# Side chain by side chain: a minibinder for CcmA

CcmA is the ATP-binding protein of the heme ABC exporter in Pseudomonadota.

The target sequence is: MRVLIETGQATFSRAGEPVFEPVDLSVSGGQALVVRGANGAGKTTLLRLLAGILRPSSGRVSRHAPVAFLGHLAAFKGELNCRENLDFRRRFSGTGSGMSNSRALARVGLAGLGLRPARALSAGQKRRLGLAGLLVAPTAVWLLDEPYASLDDDGCTLVDTLLNDQLGRDGSVILSTHQRQPELQTPPEVLVVQRFAGET

The starting design, a 78-residue minibinder with three helices, is: MIDEEDFSNFKNLVDVFFKAAPEVDLEDPEQREHFINLGKAFLKIAKKTGDEKLARKTAREVLEKYDDPELIKEVFKD

The two are predicted to dock like this:
Amino acid sequence: MRVLIETGQATFSRAGEPVFEPVDLSVSGGQALVVRGANGAGKTTLLRLLAGILRPSSGRVSRHAPVAFLGHLAAFKGELNCRENLDFRRRFSGTGSGMSNSRALARVGLAGLGLRPARALSAGQKRRLGLAGLLVAPTAVWLLDEPYASLDDDGCTLVDTLLNDQLGRDGSVILSTHQRQPELQTPPEVLVVQRFAGET
Amino acid sequence: MIDEEDFSNFKNLVDVFFKAAPEVDLEDPEQREHFINLGKAFLKIAKKTGDEKLARKTAREVLEKYDDPELIKEVFKD
């Protein structure tokens, strides 16, 4: 069992105060971790630490394999169309094994929308474009912040299918979600993020 | 200063740099330096892939939203 991503007492501070109690985690290939916690407990902050978007204020984050981060906010250039956004992601992936743009768009339910500017997509379509990005630039670790957000039932089923495919190829997934439980072939581990108590 | 391990394992720096931009506290010197180094790494990779012109244009458009000329100068500094 090969650990792909781990932390040792990692946290992030704002204005000199940790956002959450320090976290130890370890995720190996074929494993999924669901991050839970109260609203405002720092689930998104933890995912951003794991992704390298934020540097830990104390502790450490160790990434032993390439990671991809799909956040709540789209980072697409709105003037670029869907194909151009996917081409941009592919260029910097460092892998040549990704799905073609047209197949990825079809896979996520955006067939025929390759020339649509990203700014013209609905919130759900933007989420689907982000999922297509994971397919054109595959990585061993997926860090997903609210991957079900803005999706209908078919979109949520798509996410479950993609998660199972990632786990089935010995990749790993760390995801946050409000109340939807991912429907995985192998039950996920759960990590509860606890807001820094400061006082107690 | 960014550890080489941090970047050698990040093959998808596009998402990391552009998603970091709205999340980083630019008044925290350590987090500001981390963000600058993410941008430099992104541009360095784009240079190696032959995409430097597009990458520099895109990075500038994102960074200009912060109205912080020193940030732009530091990211594009060789």

The site on CcmA centers on the strand residues V67 to L70 and the loops around them, including G52 to R55 and G71 to K77. A nearby target helix displays the aromatic rings of F88 and F92, while arginines such as R48, R63, R89 and R91 give the surface plenty of positive charge.

All structures and outcomes here are computed, so they reflect predicted interface quality, untested by experiment. Each design makes one or two changes to the current lead, the best binder up to that point, and is compared with it.

## 1. What do K19Y and A46G do to the starting design?

Together they are expected to help, and this design becomes the current lead. In binder helix 1, K19 lies against target F69 and A75 and hydrogen bonds to the F69 backbone. Tyrosine keeps those neighbors, adds target I53, G71 and L73, and bonds instead to the backbone of G71, L73 and A75.

A broad ring with a polar tip plausibly suits this mix of greasy side chains and exposed backbone. However, A46G in helix 2 also gives up most of its contact with target F92, so neither change can claim the credit alone.

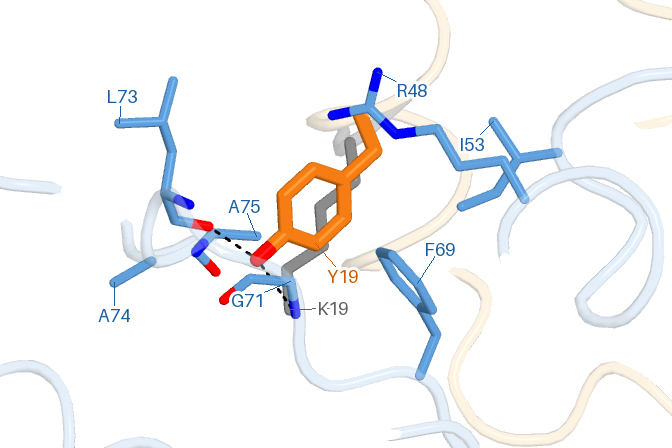
K19Y beside target I53, F69, G71, L73 and A75, with the old side chain gray, the new one orange and target residues blue. Dashes in these pictures mark polar contacts in a single prediction; a bond that most other predictions lack is treated as absent in the text.

## 2. How does L54F fare?

It is expected to make little difference, so the current lead keeps leucine. From helix 3, binder L54 touches target F88 and F92. Phenylalanine stays with F88 but exchanges F92 for target K77, apparently an even trade.

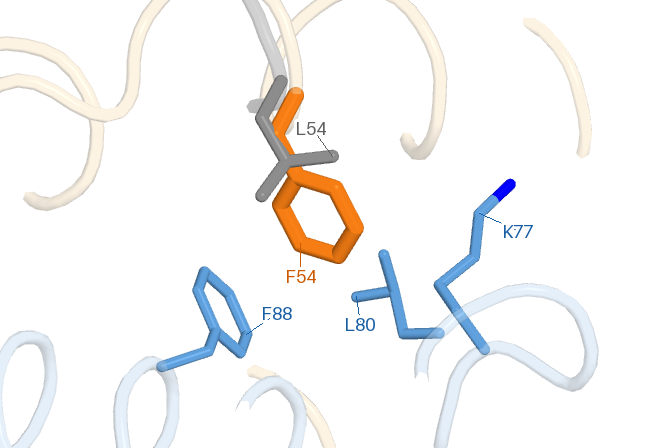
L54F near target K77, L80 and F88, with the old binder overlaid on the new pose.

## 3. What happens with P22E and D51E?

The pair is expected to help, and both changes carry forward. Binder position 22 has no lasting contact with the target before or after. In helix 3, E51 preserves aspartate's salt bridge to target R91 and its contact with F92, and now also rests against the arginine. Binder T49 reaches F92 too.

Glutamate's extra methylene may let it lie along R91 while pairing charges, though an indirect contribution from P22E remains possible.

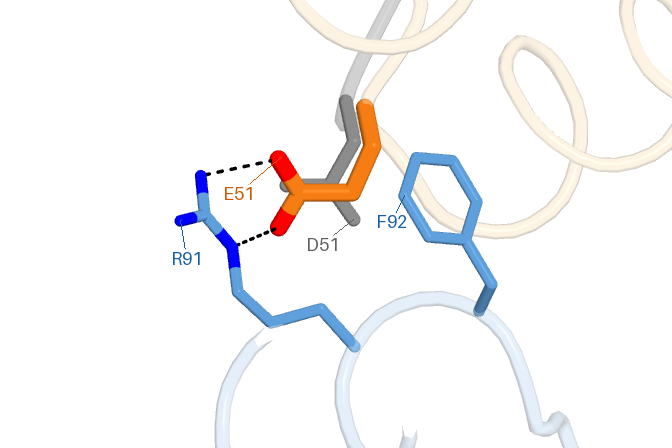
D51E beside target R91 and F92.

## 4. What about N9W with E51W?

These changes are expected to hurt, and neither is kept. In the binder's opening loop, W9 adds target G52 to an existing contact with R63. W51 touches target F88 and R91 but loses the salt bridge and the contact with F92.

Binder L54 and A55 also leave F92, and binder F18 leaves F88. The bulky rings may unsettle the fit around this aromatic patch, at a cost that new salt bridges elsewhere do not repay.

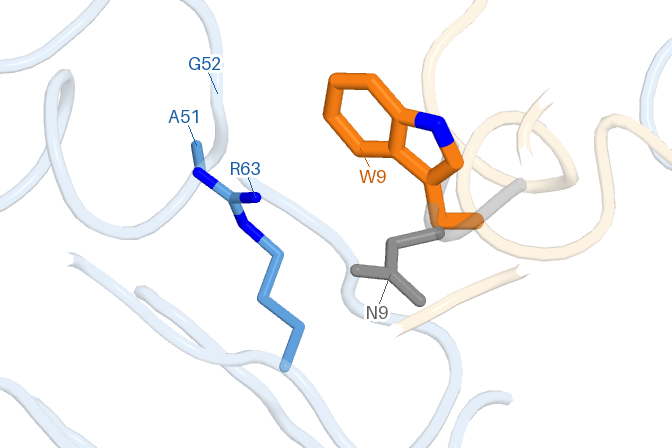
N9W near target A51, G52 and R63, with the old binder overlaid on the new pose.

## 5. How do V14P and Y19E compare with the current lead?

Predicted binding stays about level, and the current lead stands. Binder P14 meets target F88 and F92 just as valine does. E19 remains against target I53, F69 and A75 but lacks tyrosine's hydrogen bonds to the G71 and L73 backbone. Binder I45 and T49 also slip away from F92. A level result could mean two neutral changes or two that cancel.

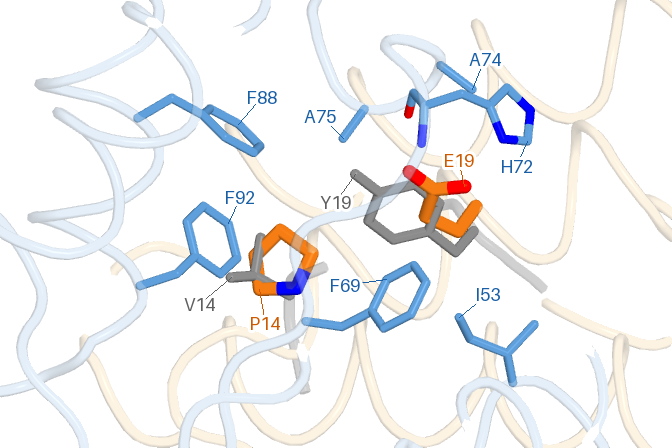
Y19E and V14P with target I53, F69, A75, F88 and F92.

## 6. What does V14P do alone?

By itself it is expected to help, so P14 joins the current lead. Its partners are still target F88 and F92. Elsewhere, binder E23 gains contact with target L54, while binder N9 stops leaning on target R63.

These contacts do not explain the gain. Proline restricts the backbone and often suits the beginning of a helix, so it may steady helix 1. The result also suggests that Y19E cancels this benefit in design 5.

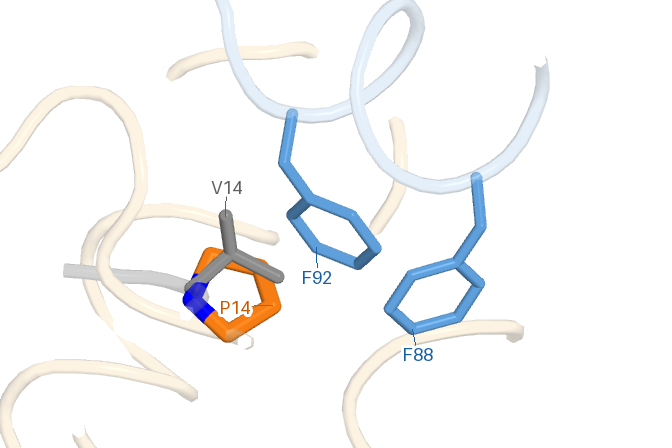
V14P beside target F88 and F92.

## 7. What is the effect of Y19K?

Returning to lysine is expected to hurt, and tyrosine stays. Binder K19 touches target I53 and hydrogen bonds to the L73 backbone, but it gives up the ring's contacts with F69 and G71. It also puts a positive charge near target R48.

This single change isolates the preference for tyrosine over lysine, probably through fuller packing and the absence of repulsion.

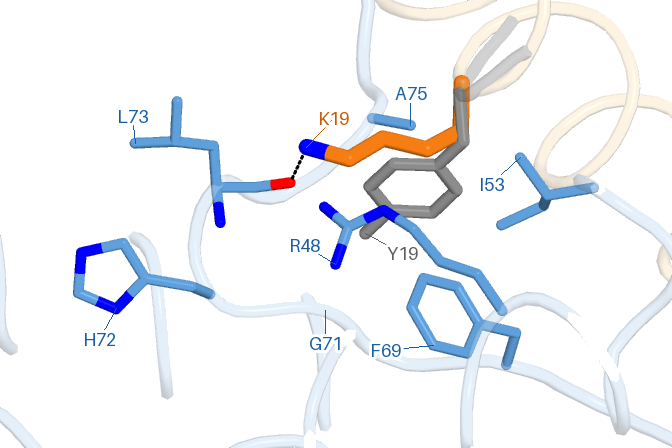
Y19K among target R48, I53, F69, G71 and L73.

## 8. Where do K11F and E51Q leave the design?

The combination is expected to hurt and is dropped. Binder F11 leaves target P66 and only grazes V67 and F92. Q51 still lies against target R91, but its neutral amide cannot form a salt bridge. It also loses F92, as do binder L54 and A55.

Glutamine is nearly the same size as glutamate, which points to charge mattering at position 51, although F11 may share the blame.

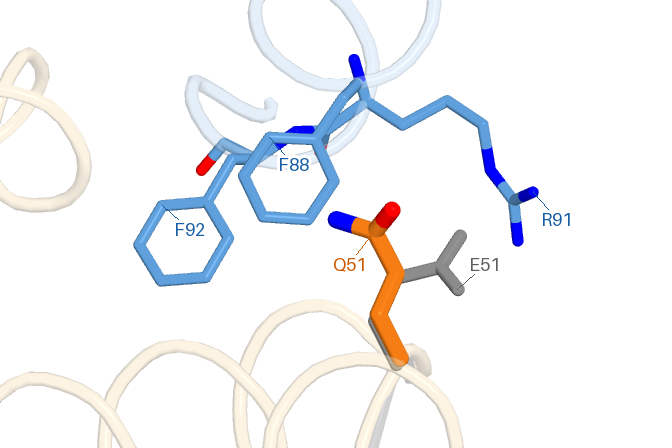
E51Q near target F88, R91 and F92.

## 9. What comes of N9V and H34W?

They are expected to hurt badly, so the current lead is unchanged. Binder V9 touches target R63 but loses asparagine's hydrogen bond to that residue's backbone, along with the contact with A65. In helix 2, W34 reproduces histidine's interactions, bonding to the target G52 backbone and resting on L54 and R55.

The missing loop bond or tryptophan's bulk could be responsible, but the contacts do not fully explain so large a drop.

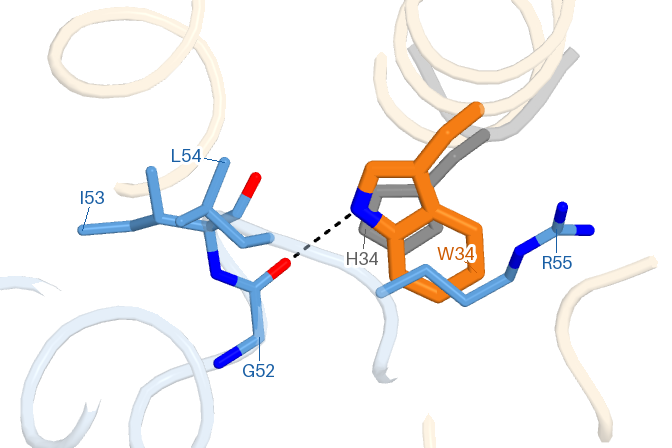
H34W against target G52, I53, L54 and R55.

## 10. How do E23L and L38A play out?

This design is expected to hurt binding and is set aside. Binder L23 still meets target R48, but without glutamate's salt bridge or its contact with target L54. Shortening binder L38 removes a faint touch on target G52 and I53, and binder H34 also loses target L54.

The lost charge pair is a likely cost, though alanine may also leave helix 2 less well supported.

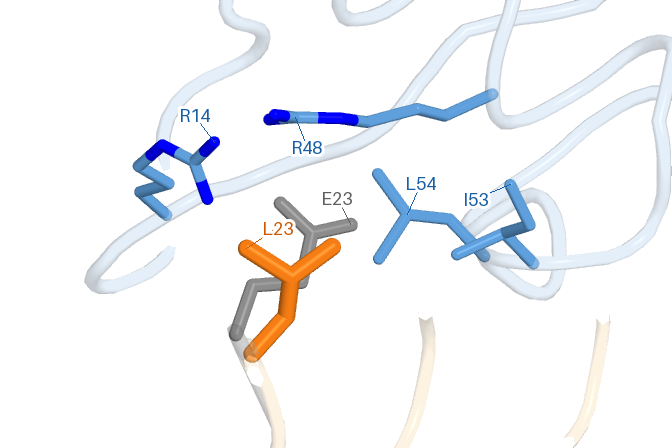
E23L near target R14, R48, I53 and L54.

## 11. What follows from K11V and T58K?

Little change in binding is expected, and neither is adopted. Binder V11 keeps target P66 and adds S93 and T139, while K58 touches target F88 as threonine does. Meanwhile, binder E61 loses its salt bridge to target K77, and binder E23 loses target L54. The gains and losses may simply balance.

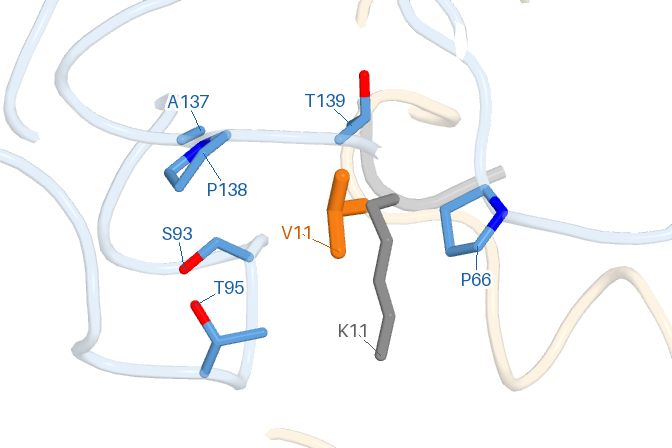
K11V beside target P66, S93 and T139.

## 12. What do F10I and K11G do?

These changes are expected to help, and both enter the current lead. Binder I10 keeps target R63 but lets go of G52. G11 trades lysine's contact with target P66 for a main-chain hydrogen bond to the backbone of V67. Nearby, binder N9 settles against target R63 and P66, and binder N12 bonds to the target F69 backbone.

Glycine can adopt backbone angles that other residues resist, which may let the loop align with the target strand. Its effect is not separated from that of F10I.

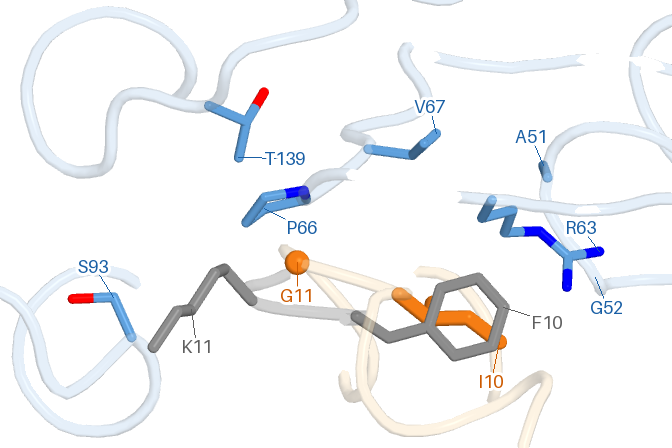
K11G and F10I with target G52, R63, P66 and V67.

## 13. How does the design respond to D6K and H34E?

The pair is expected to hurt severely and is discarded. Binder K6 gains a hydrogen bond involving the backbone at its contact with target R63, but brings positive charge close to target R55. E34 touches R55 without forming a salt bridge, and loses histidine's bond to the target G52 backbone and its contact with target L54. Binder Q31 also detaches from R55.

Glutamate normally cannot donate a hydrogen bond to a backbone carbonyl, so it may be a poor substitute even beside an arginine. Repulsion at K6 could add to the damage.

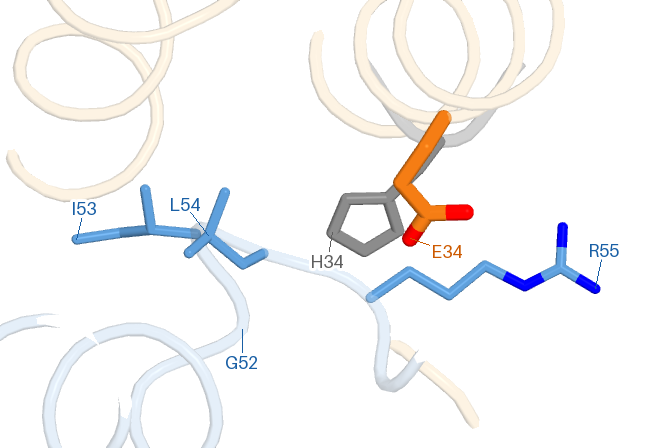
H34E against target G52, I53, L54 and R55.

## 14. What about N12M and D15E?

Together they are expected to hurt, so both are left behind. Binder M12 touches target A68 and F69 and makes a main-chain bond to V67, but asparagine's bond to the F69 backbone disappears. E15 retains aspartate's contacts, including the salt bridge to target R89.

Farther away, binder Q31 loses target R55 and binder F42 loses target F88. The longer side chains may shift how the binder sits.

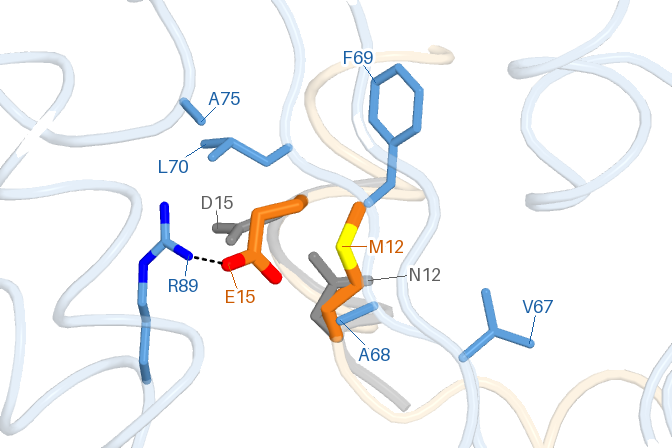
N12M and D15E with target V67, A68, F69, A75 and R89.

## 15. How do I10M and F18E fare?

They are expected to hurt, and the current lead holds. Binder M10 contacts target G52 in place of R63. E18 forms a salt bridge with target K77 but abandons F88, as does binder F42, and binder Q31 again loses target R55.

A new charge pair may be poor compensation for aromatic packing, although the methionine could contribute too.

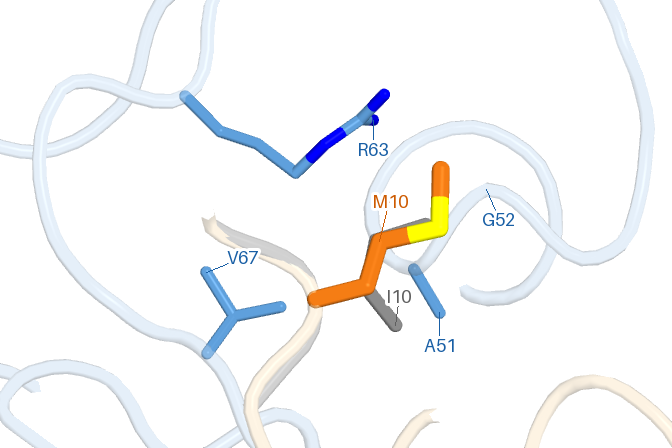
I10M near target A51, G52, R63 and V67.

## 16. What happens with F18Y and E51K?

These changes are expected to hurt, and neither carries forward. Binder Y18 loses target F88 and only brushes A75 and K77, perhaps because its hydroxyl fits poorly in that nonpolar contact. K51 stays against target R91 and F92, but reversing the charge removes the salt bridge. Either loss could account for the result.

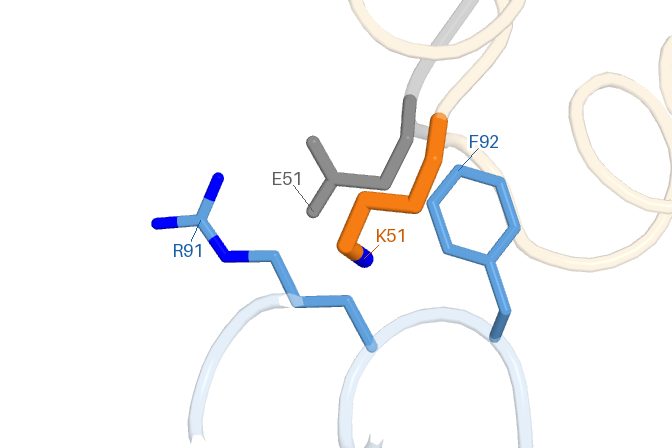
E51K beside target R91 and F92.

## What does CcmA want from a binder?

The best overall is design 12, which carries F10I, K11G, V14P, K19Y, P22E, A46G and D51E. Its interface is modelled with confidence, and it is predicted to bind far better than the start.

Its sequence is: MIDEEDFSNIGNLPDVFFYAAEEVDLEDPEQREHFINLGKAFLKIGKKTGEEKLARKTAREVLEKYDDPELIKEVFKD

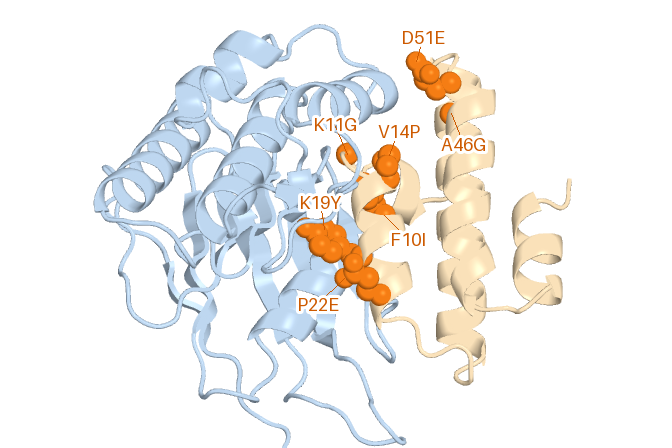
The final complex, with the target pale blue, the binder pale orange and side chains that differ from the start as orange spheres.

The predictions favor a binder that hydrogen bonds to the target's exposed backbone. In the opening loop, that means N9, G11 and N12, with I10 alongside, following the target from R63 to F69. Helix 1 does best with proline at 14 and tyrosine at 19, the two preferences supported by single changes. In helix 2, H34 bonds to target G52.

They also favor nonpolar cover for target F88 and F92, supplied by binder P14, F18, F42, I45, L54 and A55. Around it, acidic side chains meet the target's positive charges: binder D15 with R89, E23 with R48, E33 with R55, E51 with R91 and E61 with K77.

The models disfavor lysine at binder position 19. On the less certain evidence of paired changes, they also argue against removing the acids at 23 and 51, making F18 more polar, or replacing the loop asparagines with hydrophobic residues. Both of the steepest predicted losses include a replacement of H34, so histidine is the safest choice there.